# Side-chain swaps in an antibody Fv against a DNA polymerase V subunit

The starting design is an antibody Fv set against strands and loops of the autoproteolytic subunit of translesion error-prone DNA polymerase V from a Chitinophagaceae bacterium. All structures and outcomes here are computed predictions, with no affinity measurements behind them.

Target: MNTPLPDFQSIGSVSAGFPSPAADYAEEDIDLKKYLQPNPTSIYLARVKGDSMVNAHIPNDSIVVIDKSIKAKNNSIVVATLNGERLIKTYVQTHAGTFLEPSNPSYVPIRIDEDTDFSIWGVVTHVIVKLQQ

Starting design: VH: DVQLQESGPSLVKPSQTLSLTCSVTGDSITRGYWSWIRKFPGNRLEYMGYVYLEGLRLYNPSLKSRISITRDTSKNQYYLDLNSVTTEDTATYYCANLPKNYWGQGTLVTVSA VL: DIVLTQSPATLSVTPGNSVSLSCRASQSVRMWLHWYQQKSHESPRLLIKAAVLLASGIPSRFSGSGSGTDFTLSINSVETEDFGMYFCQQLFGSSFTFGGGTKLEIK

Binder residues carry HC (heavy chain) or LC (light chain), and unprefixed residues are the target's. Numbering is sequential along each chain rather than by an antibody scheme.

HC CDR2 lies beside target L82, N83, E85 and I110. Both chains meet the P105–P109 loop, while LC CDR1 forms a salt bridge and a hydrogen bond with E101.

## 1. HC Y50F and HC G55A

By the model's reckoning, the HC Y50F/G55A variant binds about as well as the starting design, which remains the running best. In CDR2, HC Y50 only grazes I110, and the phenylalanine makes no lasting contact. The new methyl at HC 55 rests on N83, but HC L56 leaves that residue, so the gain may be offset.

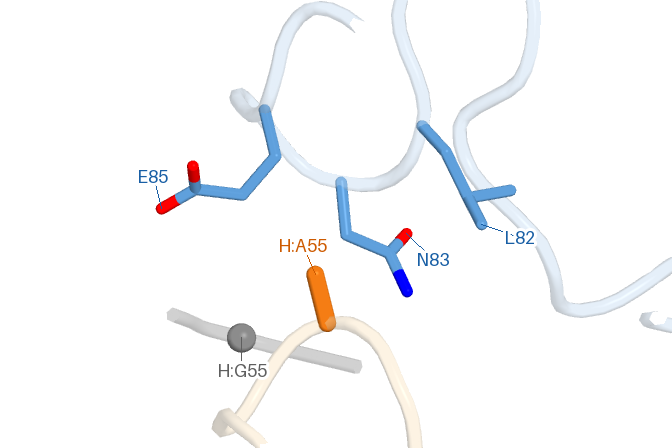
HC G55A near target L82, N83 and E85, with old side chains gray, new ones orange and target residues blue in all close-ups. Throughout, dashed lines are the polar contacts of just the one model drawn; the description keeps to bonds found in a majority of the models.

## 2. LC F92A and LC F96V

If LC F92A and LC F96V are introduced, predicted binding stays about the same, and neither is kept. These CDR3 rings lie against F99 and P109, and against V108, respectively. The alanine only brushes A96 and F99, and the valine loses steady contact. New packing of LC K49 and LC A50 on P105 may compensate.

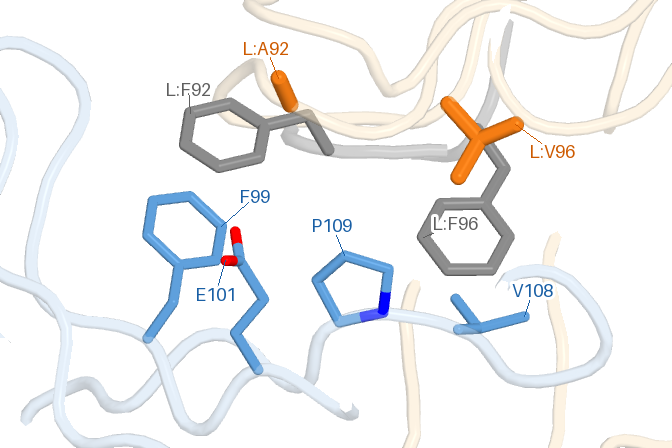
LC F92A and LC F96V with target F99, E101, V108 and P109.

## 3. LC R30H and LC L91I

Once LC R30H and LC L91I are in the sequence, expected affinity is lower, and both are dropped. LC R30 in CDR1 pairs with E101, and LC L91 in CDR3 sits on V108. The variant cannot be placed reliably. A shorter, mostly neutral histidine would probably forfeit the salt bridge, though isoleucine's branching could also matter.

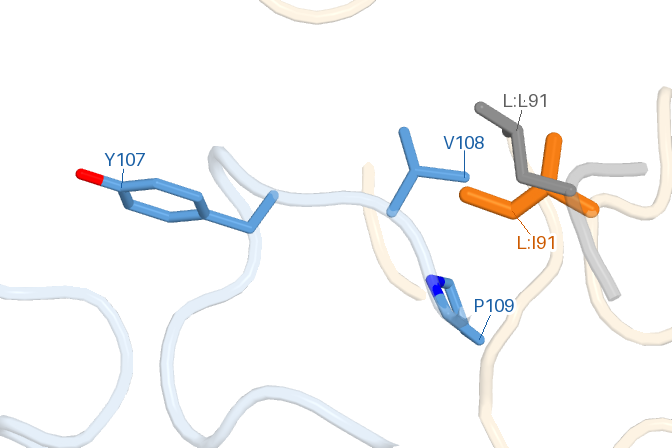
LC L91I with target Y107, V108 and P109.

## 4. HC L56T

With HC L56T, the modelled interface is about equal to that of the running best, which stands. This CDR2 leucine lies against L82 and N83, whereas threonine hydrogen-bonds to N83. Nonpolar packing appears to be traded for a polar contact of similar worth.

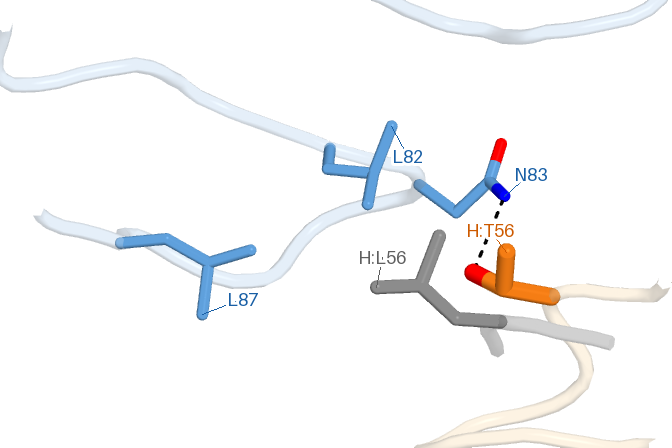
HC L56T with target L82, N83 and L87.

## 5. LC F92M

The model reckons LC F92M a stronger binder, and it becomes the running best. Methionine covers F99 and P109, as the ring did. LC R30 gains contact with V92 and LC K49 with P105, while HC L56 leaves N83. A flexible side chain may let neighbours settle more closely, although the contacts at LC 92 do not themselves explain the gain.

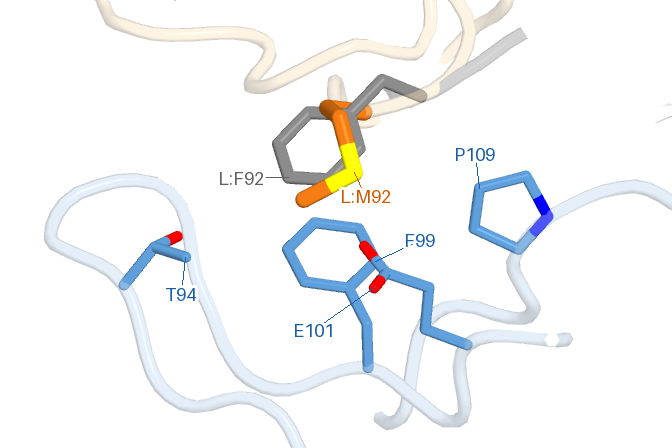
LC F92M with target T94, F99, E101 and P109.

## 6. HC E54N and LC M31Q

Introducing HC E54N and LC M31Q is predicted to improve binding, and both are carried forward. HC E54 in CDR2 holds a negative charge near E85, whereas the neutral asparagine lightly touches N83, G84 and E85. In CDR1, LC M31 grazes E101, and glutamine has no persistent partner. Relief of charge repulsion is a plausible cause, but neither swap is tested alone.

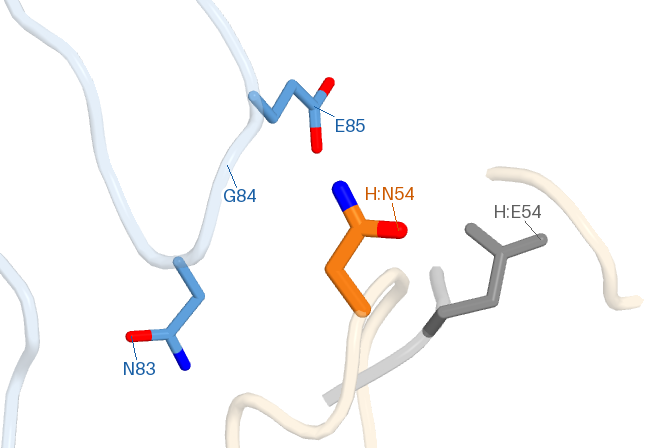
HC E54N with target N83, G84 and E85.

## 7. LC W32F

With LC W32F in the sequence, computed affinity is far lower, so the tryptophan stays. This CDR1 residue hydrogen-bonds to E101 and lies against E101, P102, P105 and P109. No dependable pose emerges for the variant. Phenylalanine lacks both the indole NH and some ring surface, and either loss could be responsible.

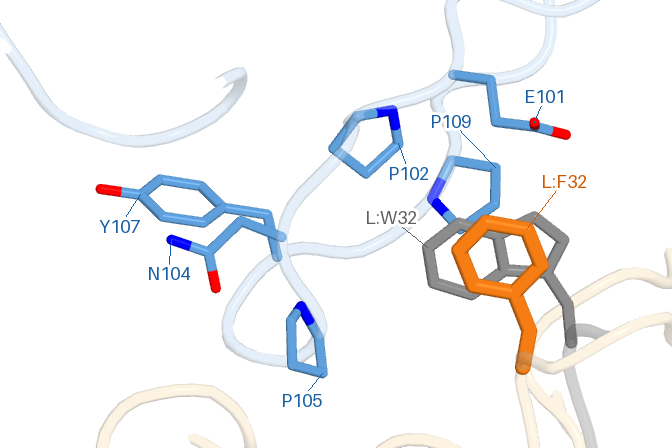
LC W32F with target E101, P102, N104, P105, Y107 and P109.

## 8. LC S94L

The interface predicted for LC S94L roughly matches that of the running best, and the swap is set aside. The CDR3 serine scarcely reaches R111. Leucine packs against it, and the LC M92 backbone gains a hydrogen bond to it, but framework HC K64 loses its salt bridge with D115.

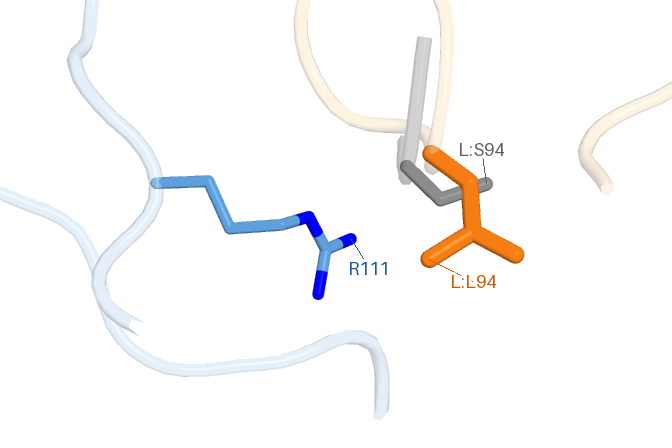
LC S94L with target R111.

## 9. LC S94Q

By the model's reckoning, LC S94Q is about as good a binder as the running best, and serine is retained. Glutamine also lies along R111 and brings the same backbone bond, this time without losing the salt bridge. Since neither longer side chain helps, extra contact here seems worth little.

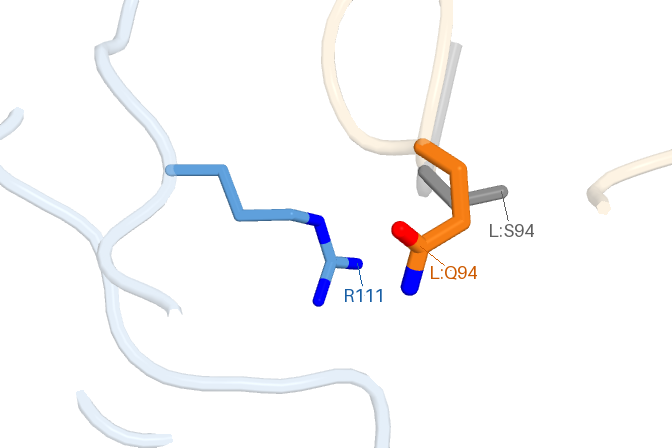
LC S94Q with target R111.

## 10. HC N54Y and LC F96M

If HC N54Y and LC F96M are introduced, modelled binding weakens sharply, and the pair is discarded. Tyrosine replaces the asparagine's light contacts with packing on E85 and L87. Methionine barely reaches V108, which LC F96 covered, and HC P99 also leaves V108. Poorer cover of that valine may contribute, but candidate 2 tolerates a smaller residue at LC 96, so the tyrosine's bulk is also suspect.

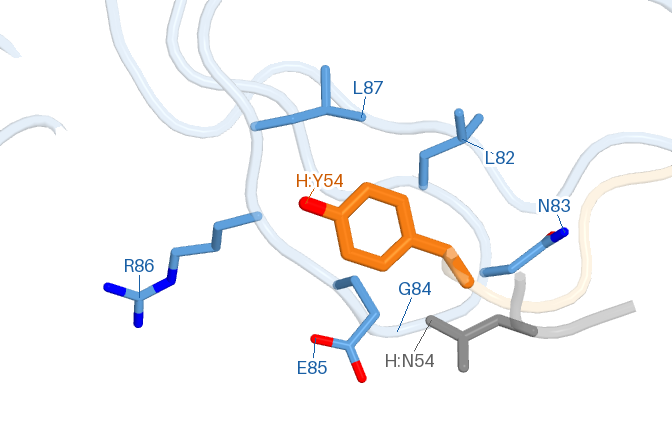
HC N54Y with target L82, N83, G84, E85, R86 and L87.

## 11. HC L53Y

Once HC L53Y is in place, predicted affinity is higher, giving a new running best. The CDR2 leucine only packs against E85, while tyrosine both packs and hydrogen-bonds, a suitable match for a carboxylate. HC N54 gains hydrogen bonds to N83 and the L82 backbone, and HC Y33 to the V108 backbone. This wider polar network probably underlies the improvement.

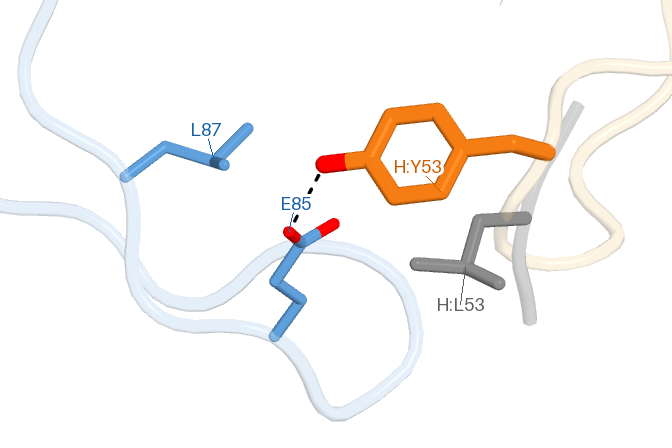
HC L53Y with target E85 and L87.

## 12. LC Q27A and LC G93E

For LC Q27A with LC G93E, the computed interface is far worse than that of the running best, and neither is adopted. LC Q27 in CDR1 just skims H95 and A96, while the backbone of LC G93 in CDR3 hydrogen-bonds to R111. The variant's placement is uncertain. Glutamate might seem suited to an arginine, but the loop may need glycine's flexibility or small size; the pairing leaves this unresolved.

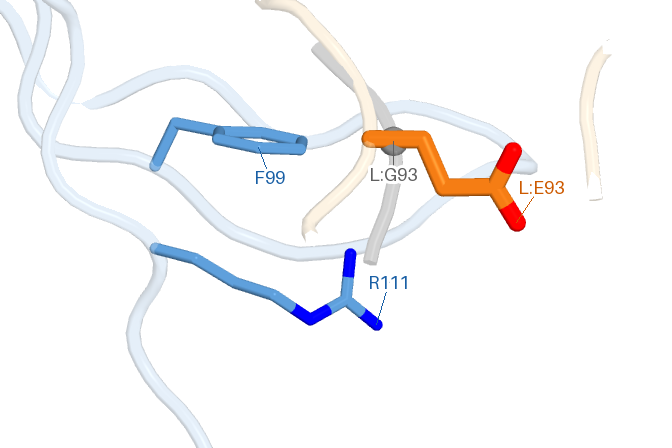
LC G93E with target F99 and R111.

## 13. HC P99L and LC L53T

The model rates the HC P99L/LC L53T variant a stronger binder, and it takes over as the running best. In HC CDR3, proline hardly meets S106 and V108, whereas leucine packs across S106, Y107 and V108. In LC CDR2, threonine keeps the leucine's contact with P105, and LC A50 joins it. Fuller cover of this loop may outweigh the loss of the HC Y33 hydrogen bond and of LC I2 packing on A96, though credit cannot be divided between the swaps.

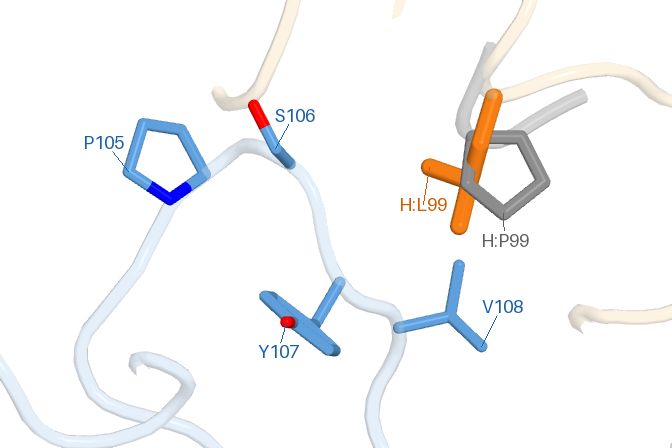
HC P99L with target P105, S106, Y107 and V108.

## 14. LC T53I and LC L91F

Adding LC T53I and LC L91F is expected to weaken binding greatly, so the running best stands. Isoleucine still rests on P105, but phenylalanine contacts only V108, where LC L91 spans V108 and P109. LC R30 leaves V92, and LC G93 loses its bond to R111. The ring may displace LC CDR3, although the isoleucine cannot be excluded as a cause.

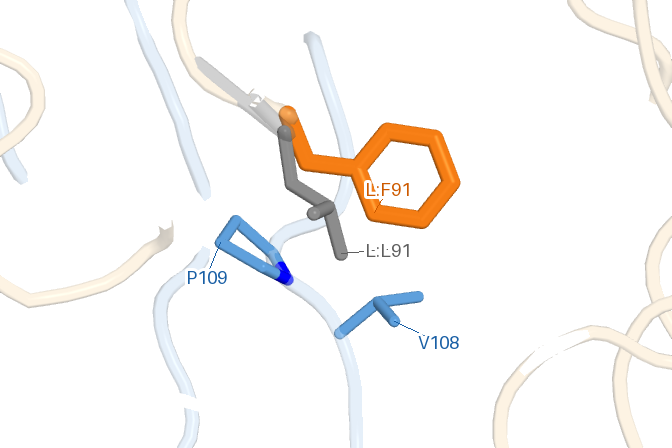
LC L91F with target V108 and P109.

## 15. HC Y53I and LC L91N

With HC Y53I and LC L91N in the sequence, modelled affinity is lower, and both are left out. Isoleucine packs on E85 but cannot hydrogen-bond to it. Asparagine keeps the V108 and P109 contacts, yet sets a polar amide against nonpolar surface. HC Y52 leaves I110, and the backbone bonds from HC N54 to N83 and LC G93 to R111 disappear. Either swap could contribute.

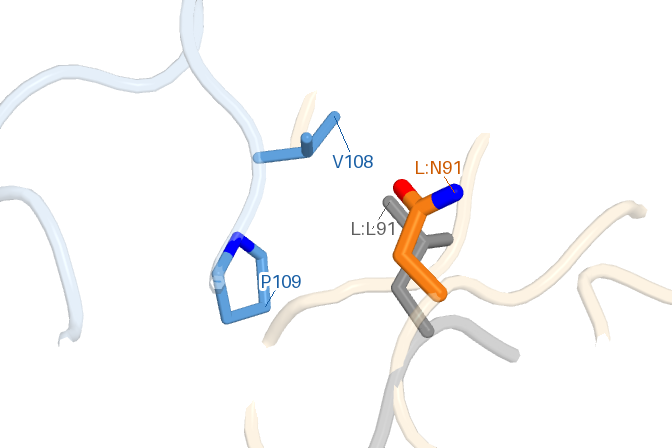
LC L91N with target V108 and P109.

## The best design and what the target favors

The best design overall is candidate 13, carrying HC L53Y, E54N and P99L with LC M31Q, L53T and F92M. It is predicted to bind far better than the start, with a confidently modelled interface.

Final design: VH: DVQLQESGPSLVKPSQTLSLTCSVTGDSITRGYWSWIRKFPGNRLEYMGYVYYNGLRLYNPSLKSRISITRDTSKNQYYLDLNSVTTEDTATYYCANLLKNYWGQGTLVTVSA VL: DIVLTQSPATLSVTPGNSVSLSCRASQSVRQWLHWYQQKSHESPRLLIKAAVTLASGIPSRFSGSGSGTDFTLSINSVETEDFGMYFCQQLMGSSFTFGGGTKLEIK

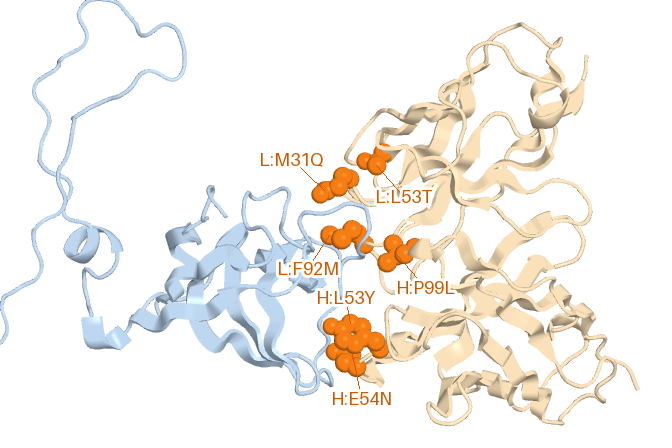
The whole final complex, with the target pale blue, the binder pale orange and side chains that differ from the start as orange spheres.

The predictions favor a tryptophan at LC 32, bonding to E101 and covering nearby prolines, alongside the LC R30 salt bridge. Around target F99 and P105–P109, they favor flexible nonpolar side chains: methionine at LC 92 and, on evidence from paired swaps, leucine at LC 91 and HC 99. At E85, they favor hydrogen-bond donors, with tyrosine at HC 53 and probably a small neutral amide at HC 54.

The clearest change to avoid is shrinking LC W32 to phenylalanine. Paired swaps also caution against an acid or a bulky ring at HC 54, and against replacing LC R30, L91 or G93. The substitutions tried at HC 50, 55 and 56 and at LC 94 offer no predicted gain.